A leucine in a loop of the target lay at the centre of the site, where side chains from all three CDRs of the starting nanobody met. The target was a bacterial oxidoreductase of the short-chain dehydrogenase/reductase family.

Target sequence: MTSTCLITGASSGIGRQLALHYAAKGWTVYAVARSADKLNELAGNSGIIALPLDLTDNAALSSAAQQLVHEGVVLDLVLLNAGTCEYVDAKALDLAAFERTFAINFHAVVAATKYLLPLLKASLTPQLAIVSSMAHFFPFTRAEAYGASKAAVSYFADSLRIDLADTGVSVHLIEPGFVDTPLTQKNDFSMPFLVSVDTACNRIYQGLLSGNSRIRFPRRLGYMLKLLSLLPYNLRNKLAQGMKQ

Starting nanobody (VHH): QVQLQESGGGLVQPGGSLRLSCAASGFIDSGSVMSWVRQAPGEGREWVSGIRFLNDVTDYADSVKGRFTIARDNVKNTLYLLMDSLKSDDTAVYYCAKLAPGYFVHYIGGYDSWGQGTQVTVSS

Predicted starting complex, target first:
Amino acid sequence: MTSTCLITGASSGIGRQLALHYAAKGWTVYAVARSADKLNELAGNSGIIALPLDLTDNAALSSAAQQLVHEGVVLDLVLLNAGTCEYVDAKALDLAAFERTFAINFHAVVAATKYLLPLLKASLTPQLAIVSSMAHFFPFTRAEAYGASKAAVSYFADSLRIDLADTGVSVHLIEPGFVDTPLTQKNDFSMPFLVSVDTACNRIYQGLLSGNSRIRFPRRLGYMLKLLSLLPYNLRNKLAQGMKQ
Amino acid sequence: QVQLQESGGGLVQPGGSLRLSCAASGFIDSGSVMSWVRQAPGEGREWVSGIRFLNDVTDYADSVKGRFTIARDNVKNTLYLLMDSLKSDDTAVYYCAKLAPGYFVHYIGGYDSWGQGTQVTVSS
């Protein structure tokens, strides 16, 4: 029996490593990203099928999903990892940055869920995994767009888990801290508890294998930020202001 | 919480057929997956087949696909495994098991209820 997954954001970072990892485990992997060239390089690996797609294009996404249905494809895992991060200057708000961030981090996730859900429902143990961030529950400086988008998609995932419980589709929320990827390598600030892509991939793989509804790593950062998020509102705000530098 | 009892095992010649039954006592949630898992002498447990109670979606290990059929009877609260074209490699103890919600079907650690097992021996 060959398990099949679809991974978005598969051309770089965590998504690329997940595609390689699942293929090495004998899975068939539909690797989704915009860059056909990067995906074709990845598809040189056995078991990886390139699916170049702009996830913000609902018609293209719908057509791709319909084609998979026509071919009799069953997805055992849909891993919605595609995302972007644009830091905001609060003194010069760029409304377009918010629109671009939400289009990818939230609206595209909802649309992919809509069109891929029929492919999941045909699986014996279907899993829908949504990559969020610890930023969804702790306010980081300059993260107004990113953090808000991840809070929105986290709420969506949590509500969806409740509403899909009677369908057999399990919903998993993945909450990474800082992971060493091209995206985070552009940061000019300290990233405490930075996690390698390999470690992040293994944590996600093991968490999904074990059926964990929430996969949060690294544990120390997760505990620290969660404890801080539970502080009285004014105290938390004072501490977060102190962390700006 | 669910009690499971397997039956129908025995000695059979290669090419023969058997039907295994698993009687369940207690409530099985409609979202549950029930599986047959086998263990050959000196081997680890191997997933054989599973069925989701909600919609009767089934799946099979490649080693048994086309030869084995999983089925259930809601009225009798019973799971079946119809085994055709049996081979000596099919010799094992066959267990009926219930998968906890959210677990991947091949993860043996996700099964929270197990039967006692029934021996199937395929020998000339």

That leucine was target L124, with each chain numbered sequentially rather than by an antibody scheme. All structures and effects on binding here were computed, not measured in a laboratory. Each variant was made from the best design so far, called the parent sequence.

## Variant 1: R52H, V57T

With R52H and V57T in CDR2, the binder was predicted to bind far less tightly. Binder R52 had hydrogen-bonded to the backbone of target L124 and G168, while V57 only brushed target K121 through L124. The variant could not be placed reliably. Histidine may have lacked the reach for those backbone bonds, though neither mutation was tested alone.

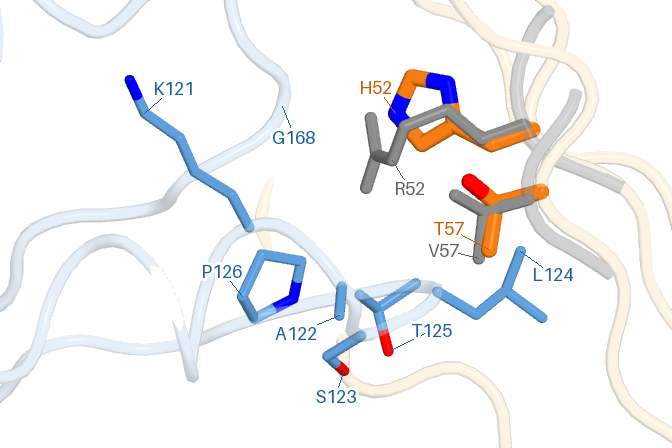
R52H and V57T near target K121 to P126 and G168, with old side chains gray, new ones orange and target residues blue. In every panel, a dashed line is a polar contact in that particular model; a bond that most other predictions lack is treated as absent in the text.

## Variant 2: R52P, N55M

Here R52P and N55M were examined, and predicted binding was greatly diminished. Binder N55 had only grazed target K121, and no dependable complex emerged to show new contacts. Proline cannot donate hydrogen bonds as arginine does and may also have distorted CDR2, making it the likelier cause.

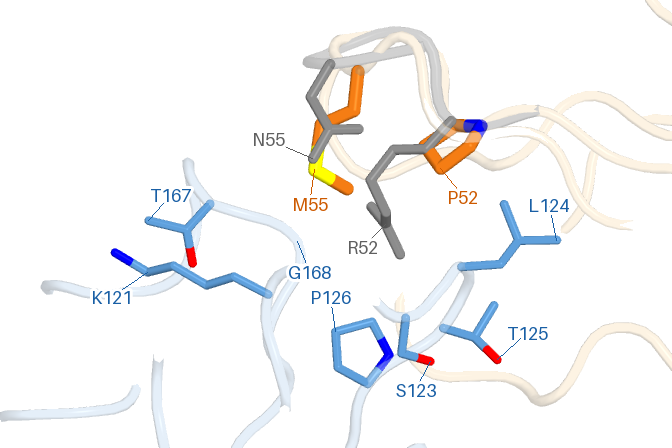
R52P and N55M, overlaid on the parent's pose, near target K121, L124 and G168.

## Variant 3: V57A, Y103K

The effect of V57A and Y103K on modelled binding was about neutral. In CDR3, K103 lay against target S210 as the tyrosine had and added a hydrogen bond to its backbone, while A57 remained marginal. Binder R52 gained contacts with target P126 and T167, and binder F104 with target L209. These additions brought no evident benefit, and the parent sequence was kept.

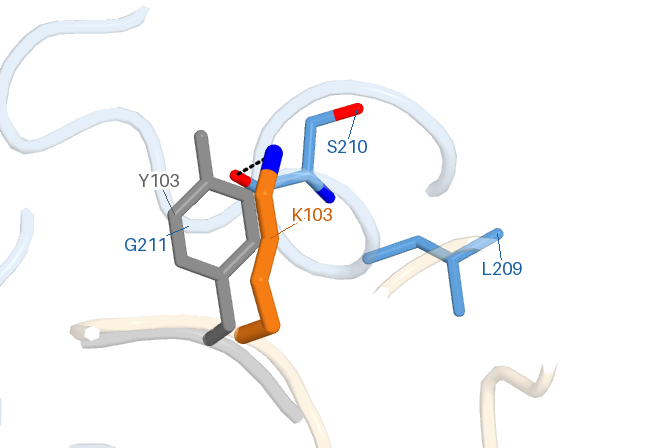
Y103K beside target L209, S210 and G211.

## Variant 4: G50H, R52K

With G50H and R52K in CDR2, the binder was expected to hold the target much less tightly, and its position became uncertain. Binder G50 had sat just within reach of target L124, so a histidine ring may have crowded that leucine. Lysine preserved the charge at position 52, and its own effect could not be separated here.

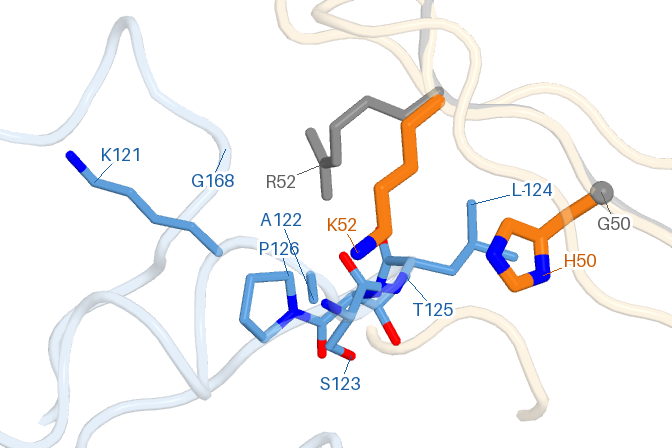
G50H and R52K, overlaid on the parent's pose, near target K121 to P126 and G168.

## Variant 5: G31L, Y103R

This variant carried G31L and Y103R, and computed binding was enhanced. In CDR1, L31 rested against target D166, where glycine had made no lasting contact. R103 kept the packing on target S210 and hydrogen-bonded to its backbone. Binder H106 also gained a bond to target S3, while binder V33 eased away from target L124.

Lysine had made a similar S210 bond in variant 3 without net gain, so the added leucine surface may have mattered. Both mutations entered the parent sequence.

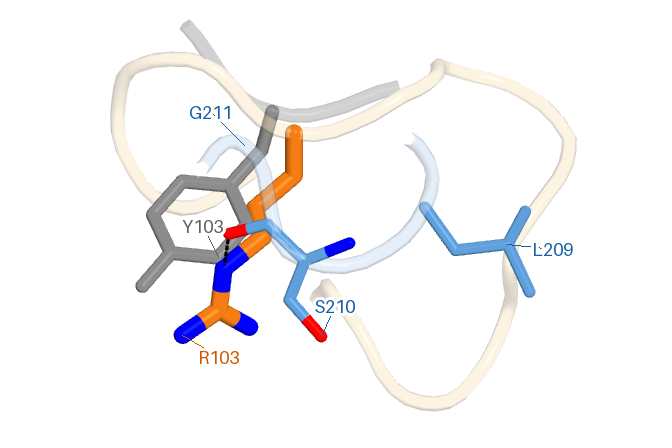
Y103R beside target L209, S210 and G211.

## Variant 6: L99H, F104I

The predicted effect of L99H and F104I in CDR3 was negative. H99 lost the leucine's faint contact with target T125. I104 still met target W27 and L209 but exchanged S3 for Q127. Either a poorer fit of the branched isoleucine or a polar ring at the base of CDR3 could have been responsible.

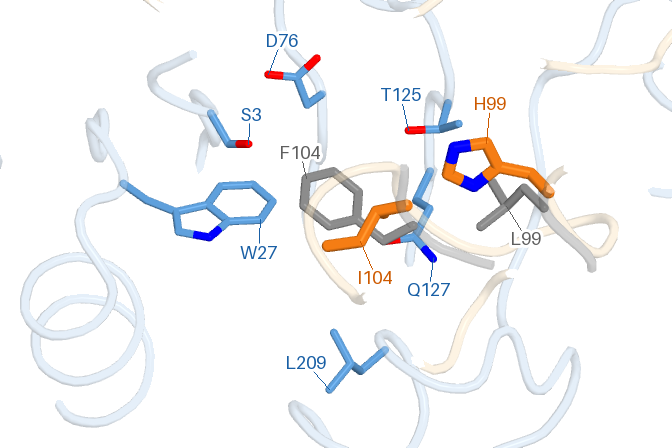
F104I and L99H with target S3, W27, T125, Q127 and L209.

## Variant 7: G50F, D59W, Y107M

With G50F, D59W and Y107M, the binder was modelled as binding far more weakly. Binder G50 and D59 had bordered target L124, and Y107 had leaned on target L209. No trustworthy arrangement was found for the variant. Two large rings beside L124 plausibly left it too little room, in line with variant 4.

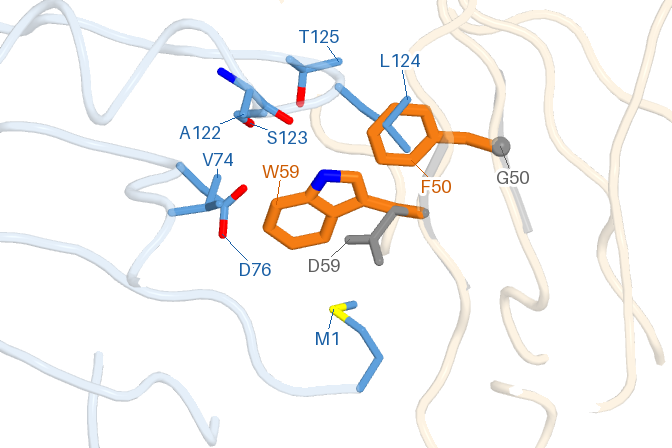
D59W and G50F, overlaid on the parent's pose, near target M1, D76 and L124.

## Variant 8: L54I, V57L, G102T

Here L54I, V57L and G102T were examined, and predicted binding was essentially unaffected. L57 settled against target A122 and L124. T102 replaced a glancing contact with packing on target S170 and G211 and hydrogen bonds to Q127 and G211. However, I54 lost the leucine's contact with target T167, and binder framework residue W47 left L124. Gains and losses may have cancelled, and the variant was not carried forward.

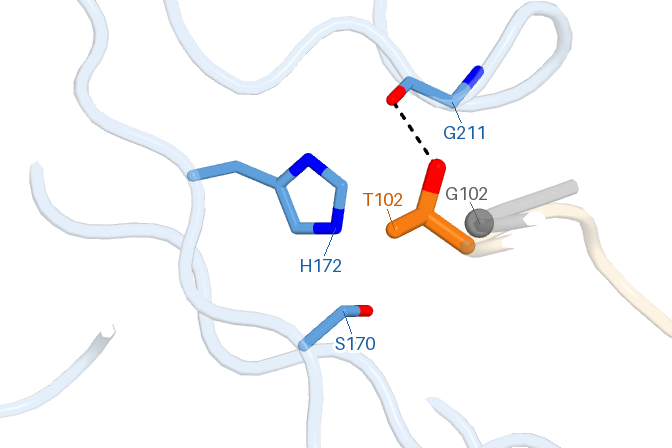
G102T among target S170, H172 and G211.

## Variant 9: V33K, R52S, F104T

The effect of V33K, R52S and F104T on computed binding was strongly negative. In the parent sequence, V33 had skimmed target L124 and T125, R52 had lain along L124, P126 and G168, and F104 had covered S3, W27 and L209. The variant had no credible placement. A charge beside the central leucine and a much shorter residue 52 were both possible causes.

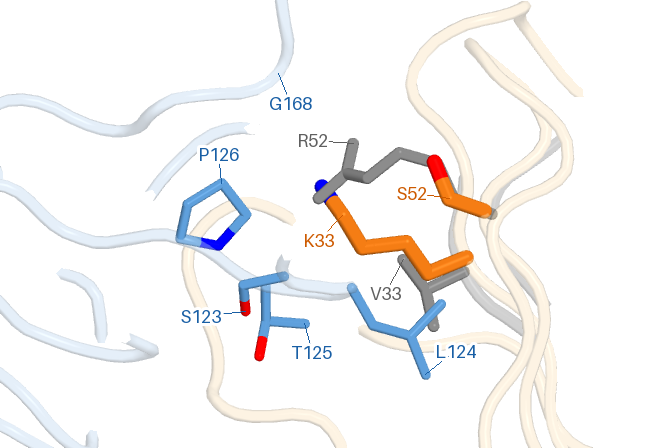
R52S and V33K near target S123 to P126 and G168.

## Variant 10: R52K, V57L

With R52K and V57L, the binder was predicted to bind more tightly. K52 hydrogen-bonded to the backbone of target S123 and L124 and stayed packed against L124, giving up the arginine's contacts with P126 and G168. The longer L57 reached target A122 and L124, although binder W47 again lost L124.

A flexible amine suits exposed loop carbonyls, and its acceptance here pointed to G50H as the trouble in variant 4. Both mutations joined the parent sequence, with neither credited alone.

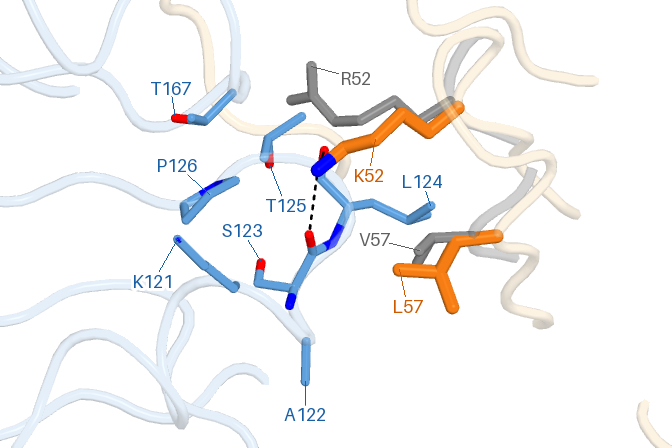
R52K and V57L against target K121 to P126 and T167.

## Variant 11: L57V, H106R

This variant combined the reversion L57V with H106R, and expected binding was diminished. V57 kept target L124 but no longer reached A122. In CDR3, R106 still touched target M1 but lacked the histidine's hydrogen bond to S3, and binder F104 shifted from target D76 to L209. Either the shorter hydrophobe or the missing bond could have explained the decline.

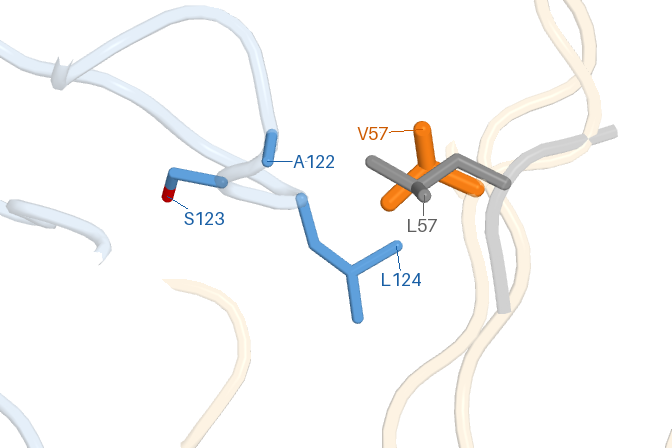
L57V beside target A122, S123 and L124.

## Variant 12: L54F, F104Y

The modelled effect of L54F and F104Y was negative. Y104 retained packing on target S3, W27 and D76 and added a hydrogen bond to S3. F54, however, lost target T167 and merely grazed D166, as isoleucine had in variant 8. Leucine's shape probably suited that spot better, and the new bond may not have compensated.

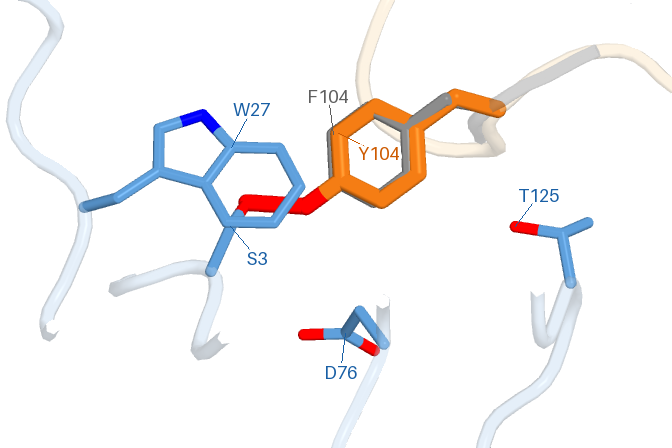
F104Y with target S3, W27, D76 and T125.

## Variant 13: G102H, R103H

With G102H and R103H, the binder was predicted to bind about as tightly as before. H102 kept its backbone bond to target Q127, hydrogen-bonded to S170 and lay against S170 and G211. H103 reproduced the arginine's contacts with target S210. The extra contacts gave no apparent advantage, so the parent sequence stood.

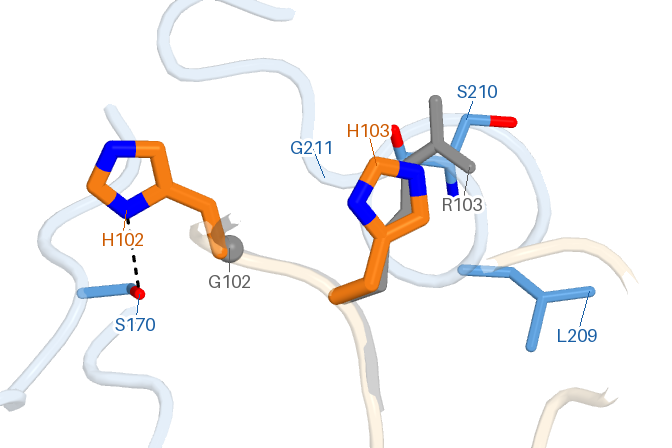
G102H and R103H near target S170, L209, S210 and G211.

## Variant 14: L31Y, V105M

Here L31Y and V105M were examined, and computed binding was reduced. Y31 stayed on target D166 and added a bond to its backbone. M105, like valine, packed against target L124 and T125 and bonded to T125 through its own backbone. The contacts did not explain the loss, though both side chains had grown.

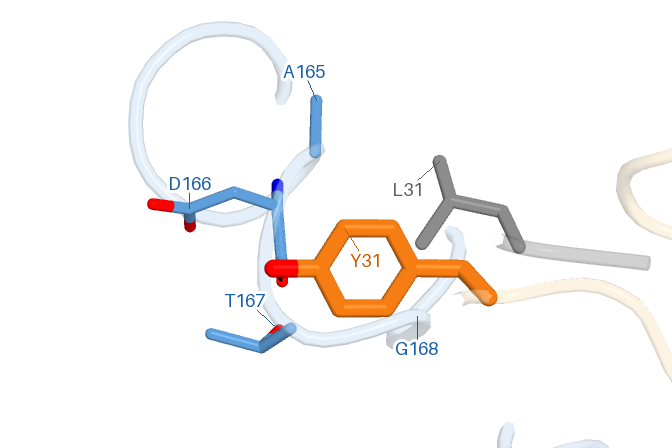
L31Y beside target A165 to G168.

## Variant 15: L99I, P101K, F104N

The effect of L99I, P101K and F104N on predicted binding was positive. N104 remained against target W27 and hydrogen-bonded to S3, giving up the ring's packing on S3 and D76. Position 99 still only brushed target T125, and position 101 made no stable contact before or after. Binder V33 regained target L124, while binder K52 lost its bond to that residue's backbone.

A small amide may have suited this partly polar patch, or removing proline may have relaxed CDR3. All three mutations were kept.

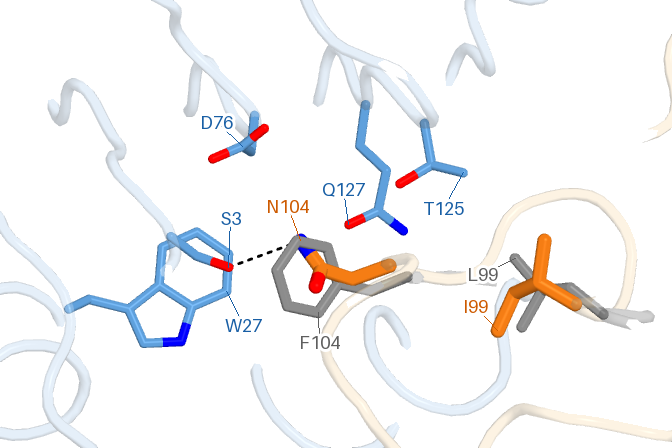
F104N and L99I with target S3, W27, D76, T125 and Q127.

## The resulting design

Variant 15 was the best design overall, with a confidently modelled interface and predicted binding far better than at the start. It carried G31L, R52K, V57L, L99I, P101K, Y103R and F104N.

Final sequence: QVQLQESGGGLVQPGGSLRLSCAASGFIDSLSVMSWVRQAPGEGREWVSGIKFLNDLTDYADSVKGRFTIARDNVKNTLYLLMDSLKSDDTAVYYCAKIAKGRNVHYIGGYDSWGQGTQVTVSS

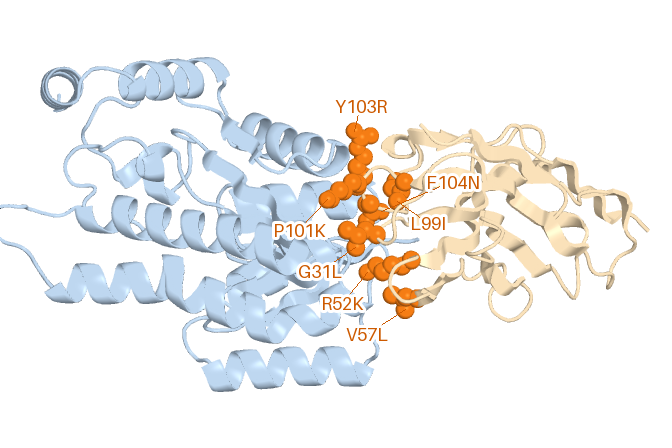
The final complex, with the target pale blue, the binder pale orange and side chains that differ from the start as orange spheres.

## What the target wanted

The predictions favored enclosing target L124 with medium-sized aliphatic side chains, namely binder V33, L57 and V105, with D59 alongside. They also favored a long hydrogen-bond donor at binder position 52, lysine or arginine, to reach that loop's backbone, and leucines at 31 and 54 against target D166 and T167.

In CDR3, the backbones of G102 and V105 bonded to target Q127 and T125, and Y107 covered target L209. The preferred design placed a donor at 103 against the backbone of target S210, and polar N104 and H106 beside target S3.

The predictions argued most strongly against variants with a ring at binder position 50 or with histidine, proline or serine at 52. Those with phenylalanine at 54, arginine at 106, or larger residues at both 31 and 105 also fell behind. Because mutations always came in groups, these preferences remained inferences, and added contacts alone did not ensure tighter predicted binding.